The target is an acyl-CoA thioesterase from Bacteroidota: MSTEGPALPVGLDIAVAWGEQDLFGHVNNVVFFRWMENVRMHFLERVGLLHPRGEQAVSVILASTTCHFKRPVHWPATLHIRTGAVHVGNTSFTLAYRLTDHEGALVAEGTSVQVVYDYDVGRKVPIPASVRAAIATLA

The starting design is a 72-residue minibinder: GFSVKVELDDDYDDPDSVRYYVFAYEDGKVSPNGLIMTVSDDGIEFERDPNNDDEEYFDRMERLALEILGLA

Computed backbone of the complex, before any changes:
């Protein structure tokens, strides 16, 4: 039994831009949500839920996100954000996010809820078996 | 036009509350941003994506969801 947090198999390295800081000299909260969005898109691509140009009807609706900020971030910085599924229901799944600095210290953590949705029939649907298998393989 | 659909979250397992997904439609096309509405004895709570700063869009969804469920 693991006593540590969940496995977060998908990640990105981030170079903080000077302009991402607010008037108080630390990175604005909105920027963290954009970083979360970026790594979420990579997760969705890996599991077959990113909507490419074309006729893929089953994708996600983003129902919520949260972020809990632990430490301020100042330029210059290199950060690491990781994500993975921590709850997989019938029609939805929750991703968790961890953002760390170059020394491994926790900067922020968060969650998002994605509802699997068939855009052609216009309703939420069960997670496709192939997607469920891909999520399990990443774990 | 703009319309809203409210669907029960049947994956939600809390005996003290009921959770709904709220989906918005513009001219028959669903938006990729929904919201969550949770109803309990303590009231009604909404969750949304803060990265989308269209406050009027989300406020409109919330109002319509409350009307649909008779919770205005």
């Amino acid at each position: 039994m693991s006593t540590e947090g969940p496995a977060l198999p998908v990640g990105l390295d981030i170079a903080v831009a000077w302009g991402e800081q607010d008037l108080f000299g630390h990175v604005n909260n909105v920027v963290f949500f954009r970083w979360m969005e970026n790594v979420r898109m990579h997760f969705l691509e890996r599991v077959g839920l990113l909507h490419p140009r074309g006729e893929q009807a089953v994708s996600v609706i983003l129902a919520s996100t949260t972020c809990h900020f632990k430490r301020p971030v100042h330029w210059p910085a290199t950060l690491h954000i990781r994500t993975g599924a921590v709850h997989v229901g019938n029609t939805s799944f929750t991703l968790a996010y961890r953002l760390t600095d170059h020394e491994g210290a926790l900067v922020a953590e968060g969650t998002s809820v994605q509802v699997v949705y068939d855009y052609d029939v216009g309703r939420k649907v069960p997670i496709p078996a192939s997607v469920r298998a891909a999520i399990a393989t990443l774990a | 036009g703009f319309s809203v659909k409210v669907e029960l979250d049947d994956d939600y397992d809390d005996p003290d509350s009921v959770r709904y997904y709220v989906f918005a439609y513009e001219d028959g096309k669903v938006s990729p941003n929904g919201l969550i509405m949770t109803v309990s004895d303590d009231g009604i709570e909404f969750e949304r994506d803060p990265n989308n700063d269209d406050e009027e869009y989300f406020d409109r969804m919330e109002r319509l969801a409350l009307e649909i469920l008779g919770l205005a």

The site lies mostly on the target's β-strands. The stretch from Ile61 to Cys67 offers backbone hydrogen bonds, while Ile61, Ala63, Val113, Val115 and Tyr117 form a largely hydrophobic surface. Around these sit Tyr119, Lys124, a polar patch from Gly89 to Ser92, and Phe33 on a helix.

All structures and changes in binding described here come from computation, not experiment. Each trial mutates the incumbent, meaning the best design so far, and is compared with it. Mutated residues always belong to the binder, and the partners they touch belong to the target.

Problem: Binder Val30 sits in a loop against target Ile61, Tyr117 and Tyr119. What does V30L do?

Solution: The variant ranks far lower and cannot be placed reliably on the target, so valine stays. Leucine is also hydrophobic, but it is longer and branches farther from the backbone, which suggests that shape matters here.

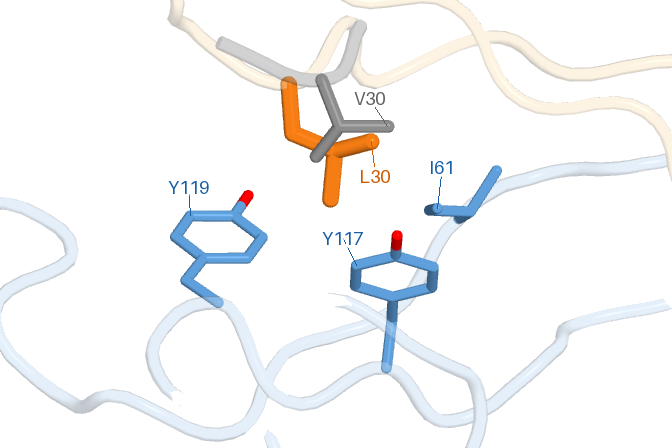
V30L beside target Ile61, Tyr117 and Tyr119, with the old side chain in gray, the new one in orange and target residues in blue. Each close-up shows one of several predicted models, with close polar atoms joined by dashes; the discussion ignores those that don't recur across predictions.

Problem: Glu7, on the binder's first strand, rests against target Lys124, and loop residue Asn51 touches target Phe33. How does E7D/N51H fare?

Solution: Predicted affinity rises, and this becomes the incumbent. Asp7 keeps the Lys124 contact and adds a salt bridge, while His51 still meets Phe33. Binder Asp10 gives up its own bridge to Lys124, and binder Val30 loses touch with Ile61. The shorter acid may suit the lysine, or the histidine ring may suit the phenylalanine, but neither mutation can be credited alone.

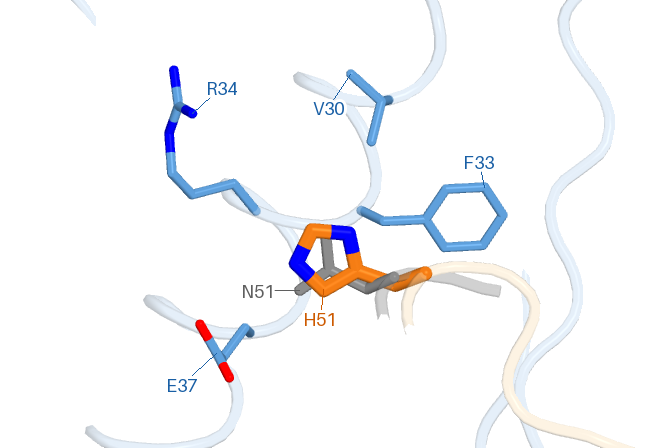
N51H with target Val30, Phe33, Arg34 and Glu37.

Problem: Leu35, on the third strand, only grazes target Ala63. What happens with L35P?

Solution: The design is predicted to bind far worse, with no dependable bound arrangement. Proline lacks an amide hydrogen and restricts the backbone, so it probably distorts the strand between two interface residues, binder Gly34 and Ile36.

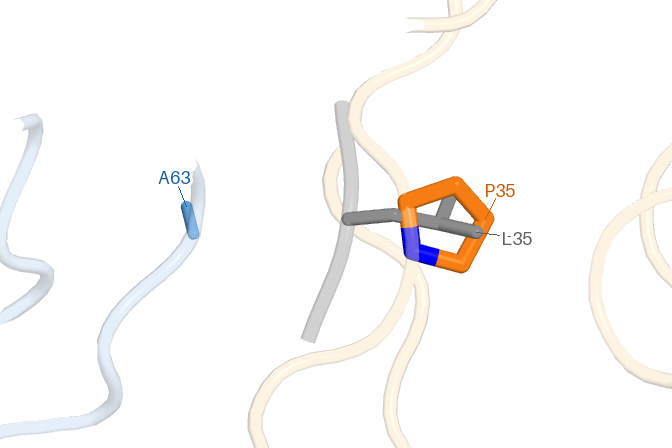
L35P laid onto the incumbent's pose, near target Ala63.

Problem: Lys5, on the first strand, makes glancing contact with target Gly122 and Arg123. Does K5I change the ranking?

Solution: It ranks far lower. Ile5 has no consistent partner on the target, although binder Phe23 gains a contact with Lys124. These small shifts do not explain so large a drop.

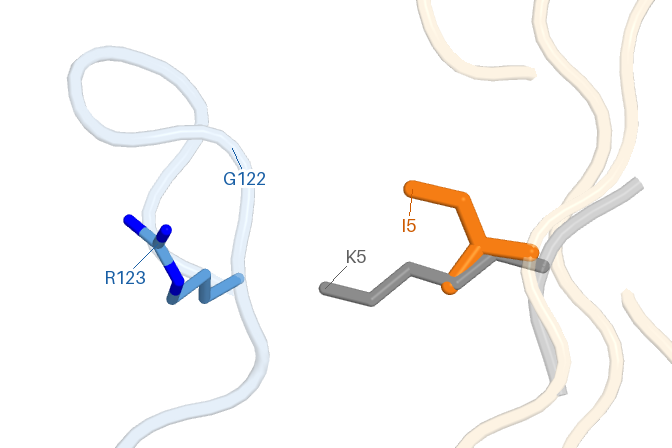
K5I with target Gly122 and Arg123.

Problem: Leu8, on the first strand, hydrogen-bonds through its backbone to target Lys124. Loop residue Asp49 lies against target Leu62 and hydrogen-bonds to Thr65. What comes of L8I/D49E?

Solution: Predicted affinity falls steeply, and the binder's placement becomes uncertain. Both mutations preserve chemical character while changing geometry. The longer glutamate might overshoot Thr65, though the isoleucine could also be responsible.

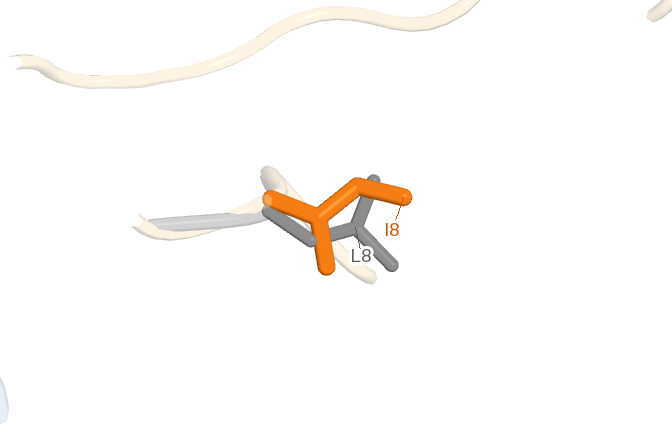
L8I laid onto the incumbent's pose, with no target residue close enough to draw.

Problem: Tyr21, on the second strand, touches target Ala63 and Val115 and hydrogen-bonds to Ser92. What is the effect of Y21W?

Solution: This mutation is expected to enhance affinity and is carried forward. Trp21 loses the hydrogen bond but lies across Ala63, Ser92, Val113, Val115 and Lys124. Its broader ring probably covers this mostly nonpolar surface well enough to outweigh the missing hydroxyl.

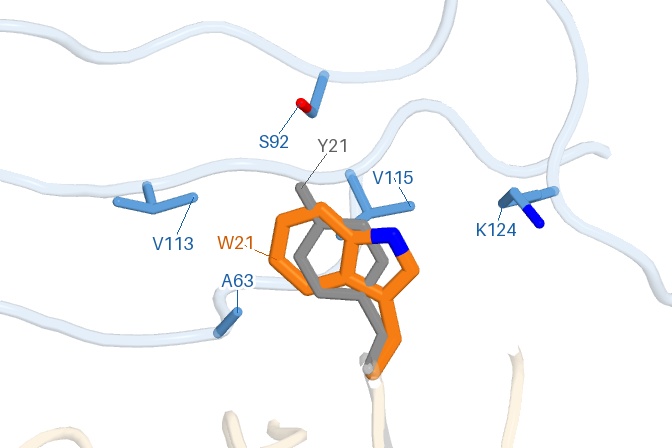
Y21W among target Ala63, Ser92, Val113, Val115 and Lys124.

Problem: Asp7 sits against target Lys124 and forms a salt bridge with it. How does D7W compare?

Solution: It is predicted to bind much worse, and no convincing complex emerges. Tryptophan cannot pair with the lysine's charge as aspartate does, and its bulk may be hard to accommodate here.

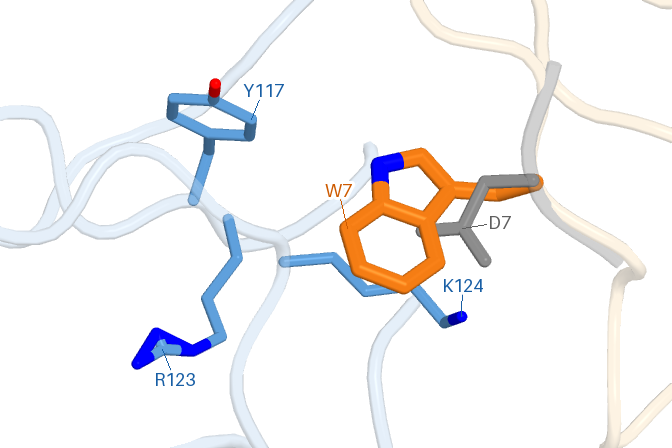
D7W overlaid on the incumbent's pose, with target Tyr117, Arg123 and Lys124.

Problem: With Asp7 paired to target Lys124 and Leu35 brushing target Ala63, what does D7Q/L35M do?

Solution: Predicted affinity decreases sharply. Gln7 still touches Lys124 and hydrogen-bonds to its backbone, but the salt bridge passes to binder Asp10. Met35 remains marginal, and binder Asp11 loses hydrogen bonds to the side chains of target Thr91 and Ser92. Removing the charge at position 7 is a plausible cause, though the methionine's effect cannot be separated from it.

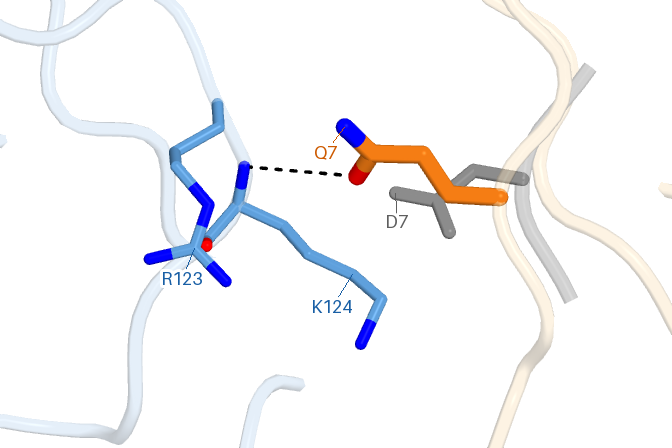
D7Q with target Arg123 and Lys124.

Problem: Trp21 spans target Ala63, Ser92, Val113, Val115 and Lys124. Where does W21S rank?

Solution: It ranks far lower, without a well-defined position on the target. Serine is small and polar, so it likely leaves the hydrophobic middle of the site uncovered.

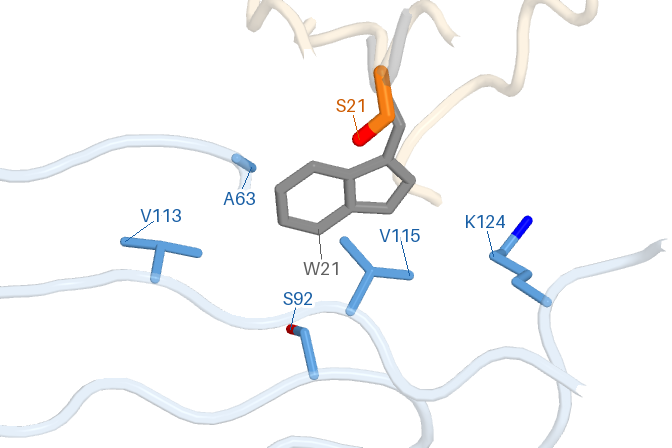
W21S overlaid on the incumbent's pose, with target Ala63, Ser92, Val113, Val115 and Lys124.

Problem: Loop residue Gly34 shares a backbone-to-backbone hydrogen bond with target Leu62. What follows when G34A adds a methyl group?

Solution: The variant is predicted to bind worse. Ala34 keeps the bond and touches Ala63, and binder Val30 regains Ile61, but binder Asp11 loses its hydrogen bond to Ser92. Even a methyl may nudge the binder out of position where the backbones run close, so an added contact need not be a gain.

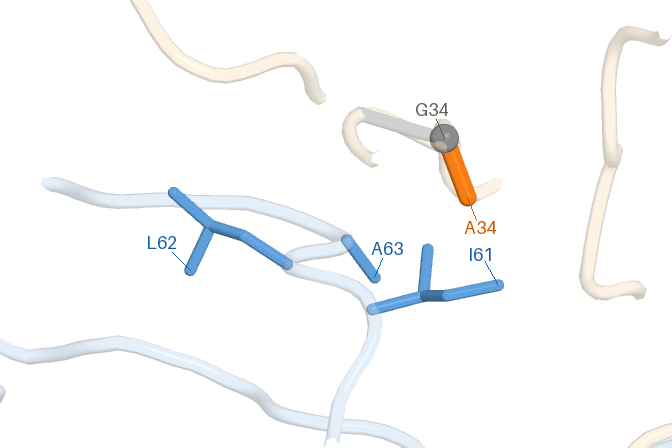
G34A with target Ile61, Leu62 and Ala63.

Problem: Phe23, on the second strand, covers target Ile61, Val115 and Tyr117, while loop residue Pro32 hydrogen-bonds to target Leu62, backbone to backbone. What about F23Y/P32V?

Solution: The pair is expected to reduce affinity greatly, and it yields no trustworthy binding geometry. Tyrosine may push a hydroxyl into nonpolar surroundings, and valine may loosen a loop that proline holds in shape. Either or both could be at work.

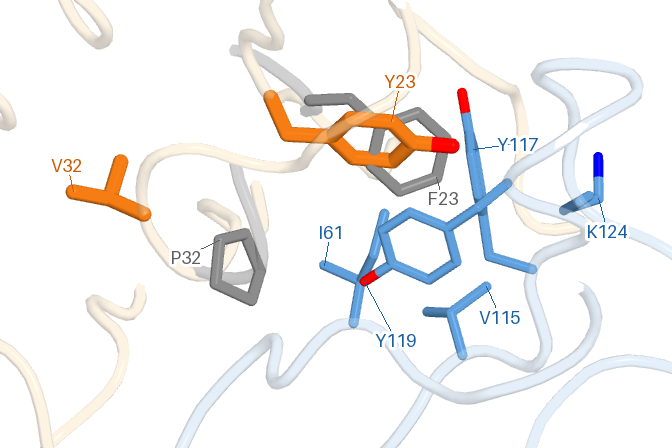
F23Y/P32V laid onto the incumbent's pose, with target Ile61, Val115, Tyr117, Tyr119 and Lys124.

Problem: Gly34 meets target Leu62 through its backbone alone. How does the design respond to G34M?

Solution: Predicted affinity falls a long way. Met34 reaches Ile61, Leu62, Ala63 and Val115, but its backbone bond to Leu62 is gone. So are the backbone bonds from binder Pro32 to Leu62 and binder Arg48 to Thr65, along with binder Asp49's contact with Leu62. The side chain seems to wedge the chains apart, which fits the milder penalty for the smaller alanine.

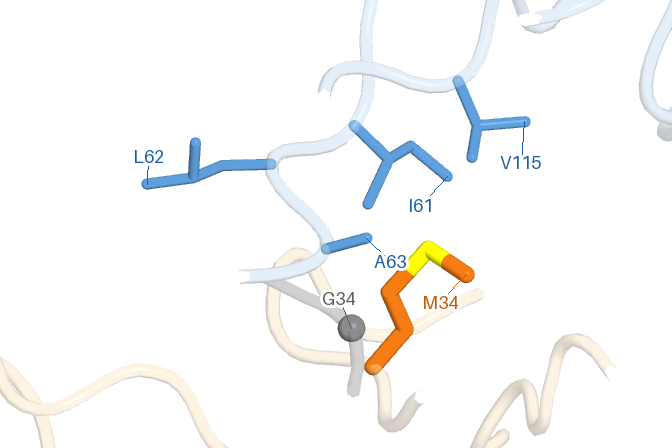
G34M with target Ile61, Leu62, Ala63 and Val115.

Problem: Asp49 touches target Leu62 and hydrogen-bonds to Thr65. What does D49T do on its own?

Solution: The design ranks much lower, and its docking is unresolved. Threonine can form hydrogen bonds too, but it is uncharged and branches next to the backbone. Together with the earlier glutamate variant, this suggests that the loop depends on aspartate's particular reach and charge.

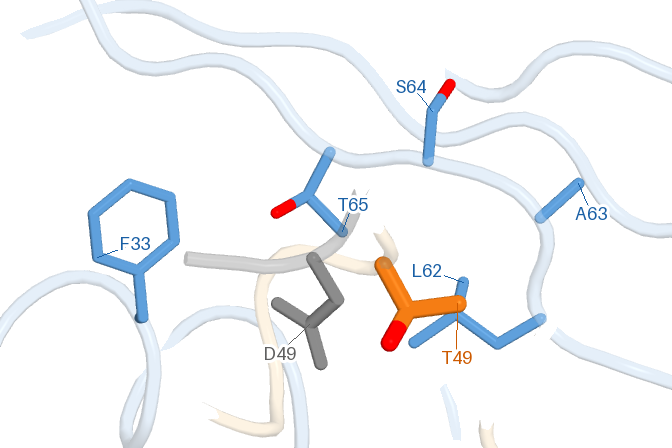
D49T overlaid on the incumbent's pose, with target Phe33, Leu62, Ala63, Ser64 and Thr65.

Problem: Trp21 covers the patch around target Val113 and Val115, and loop residue Arg48 bonds backbone to backbone with target Thr65. What results from W21Q/R48I?

Solution: The variant is predicted to bind far worse. Gln21 packs only against Val115 and hydrogen-bonds to Lys124, while Ile48 preserves the backbone bond. Binder Asp7 loses its salt bridge, and binder Phe23 loses Tyr117. Reduced coverage at position 21 would fit the serine result, but R48I may contribute as well.

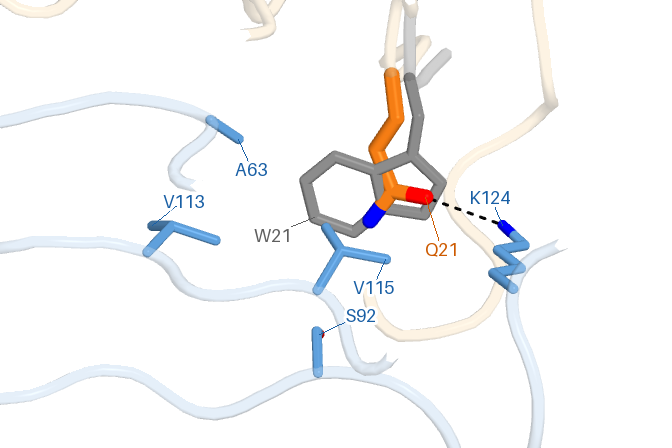
W21Q among target Ala63, Ser92, Val113, Val115 and Lys124.

Problem: Loop residue Asp11 nestles against target Gly89 and Asn90, hydrogen-bonding to the backbone of Asn90 and Thr91 and the side chains of Thr91 and Ser92. Asp49 engages target Leu62 and Thr65. How does D11V/D49Y fare?

Solution: Predicted affinity decreases greatly, leaving no reliable model of the complex. Valine's side chain cannot accept hydrogen bonds, and tyrosine is much bulkier than aspartate. Two polar anchors are probably disturbed at once, and their shares of the loss are unknown.

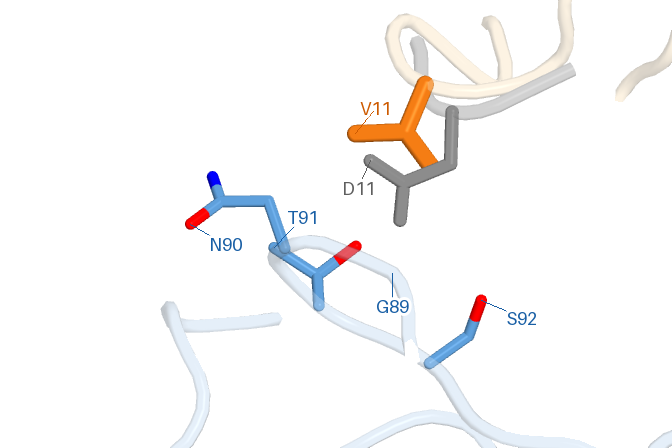
D11V laid onto the incumbent's pose, with target Gly89, Asn90, Thr91 and Ser92.

Problem: Loop residue Pro50 leans on target Phe33 and Thr65. What happens with P50E?

Solution: Predicted affinity increases, making this the new incumbent. Glu50 keeps both contacts, reaches Thr66 and hydrogen-bonds through its backbone to Thr65, although binder Asp11 loses its bond to Ser92. Replacing proline supplies an amide hydrogen, so the gain may owe more to the backbone than to glutamate's charge.

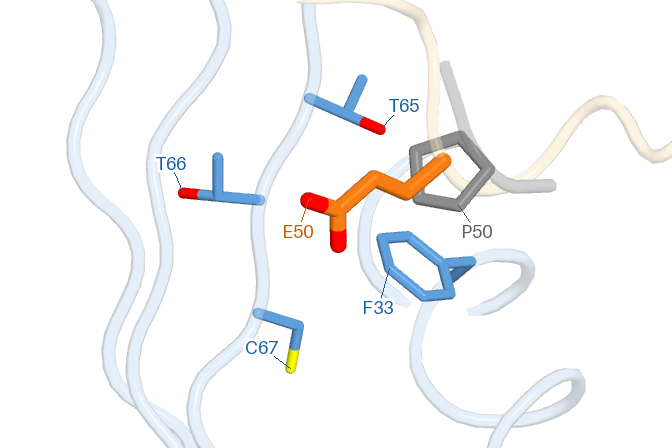
P50E with target Phe33, Thr65, Thr66 and Cys67.

Problem: In this incumbent, Trp21 still contacts target Ala63, Ser92, Val113, Val115 and Lys124. What is the effect of W21D?

Solution: It is expected to reduce affinity severely, and the binder has no clear placement. Despite the nearby lysine, a short, charged side chain probably sacrifices too much packing and is costly to bury against valines.

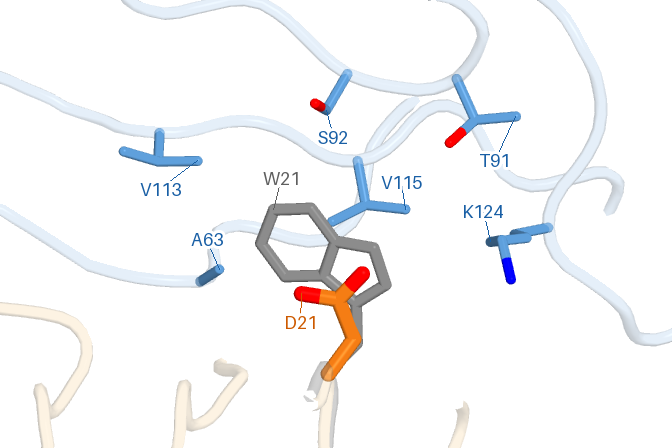
W21D overlaid on the incumbent's pose, with target Ala63, Thr91, Ser92, Val113, Val115 and Lys124.

Problem: Arg48 holds target Thr65 through a hydrogen bond between their backbones. Where does R48D rank?

Solution: It ranks far lower, with no credible bound structure. A backbone contact alone does not explain this. One possibility is that another negative charge beside binder Asp49 and Glu50 unsettles the loop.

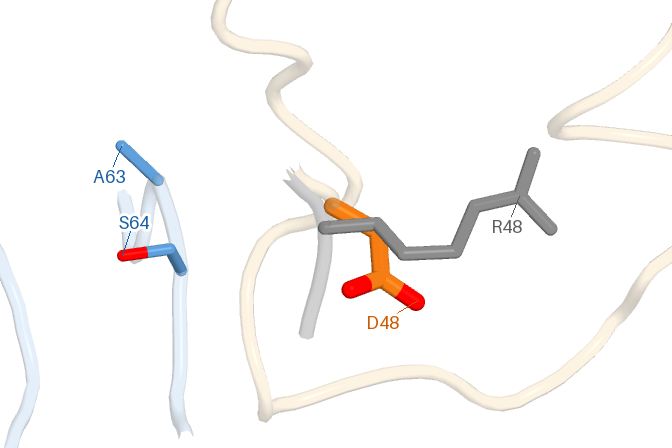
R48D laid onto the incumbent's pose, with target Ala63 and Ser64.

Problem: Pro32 bonds to the backbone of target Leu62, and Ile36, on the third strand, sits against target Ala63 and Val113. What does P32I/I36S do?

Solution: The design is predicted to bind much worse and cannot be positioned with confidence. Serine likely gives up hydrophobic packing, while losing proline may reshape the loop. The trial does not distinguish these effects.

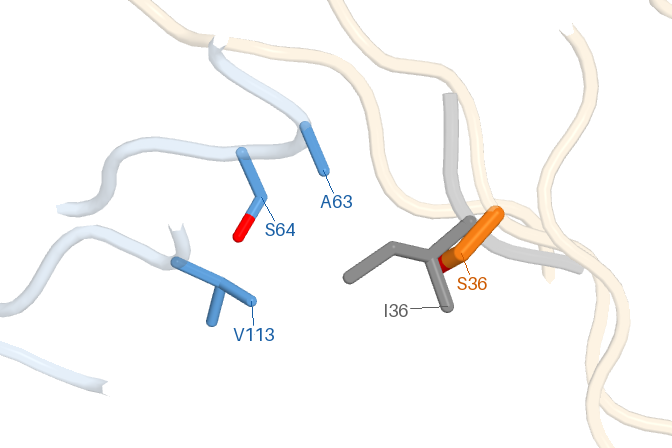
I36S overlaid on the incumbent's pose, with target Ala63, Ser64 and Val113.

The best design of the series carries E7D/Y21W/P50E/N51H. It ranks far higher than the start, and its interface is predicted with confidence.

Its sequence is: GFSVKVDLDDDYDDPDSVRYWVFAYEDGKVSPNGLIMTVSDDGIEFERDEHNDDEEYFDRMERLALEILGLA

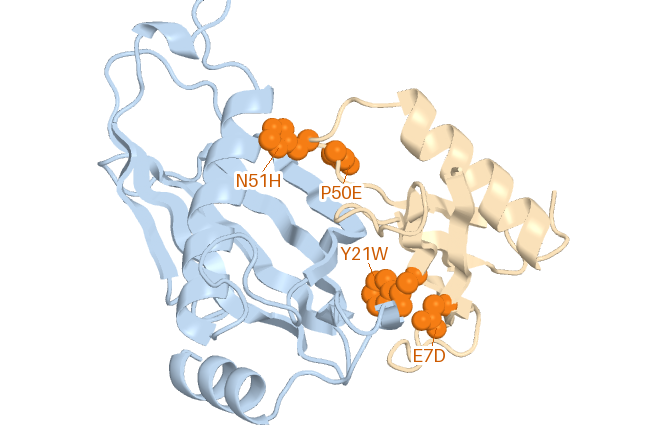
The final complex, with the target in pale blue, the binder in pale orange and side chains that differ from the start as orange spheres.

For this target, the predictions favor a hydrophobic center held in place by backbone hydrogen bonds and short acidic side chains. Binder position 21 does best with a large aromatic ring over target Ala63, Val113 and Val115: tryptophan ranks above tyrosine, and far above serine or aspartate. Binder Phe23, Ile36 and a compact Val30 extend the nonpolar surface, while binder Tyr25, never varied, hydrogen-bonds to target Tyr117.

Along the target strand, the favored arrangement brings the backbones close together. Binder Pro32 and Gly34 bond to target Leu62, and binder Arg48 and Glu50 to target Thr65. Position 34 is best without a side chain, and position 50 appears to benefit from a free backbone amide. Aspartate is the preferred residue at binder position 7, facing target Lys124, at 11, facing the Asn90 and Thr91 loop, and at 49, facing Thr65. Binder His51 rests on target Phe33. The evidence for positions 11, 23, 32, 36 and 51 is less direct, because each changes only alongside another mutation.

The predictions argue against small polar residues at position 21, added bulk at 30 or 34, proline at 35, an acid at 48 and replacement of the anchoring aspartates. They also favor keeping binder Lys5, even though it hardly meets the target.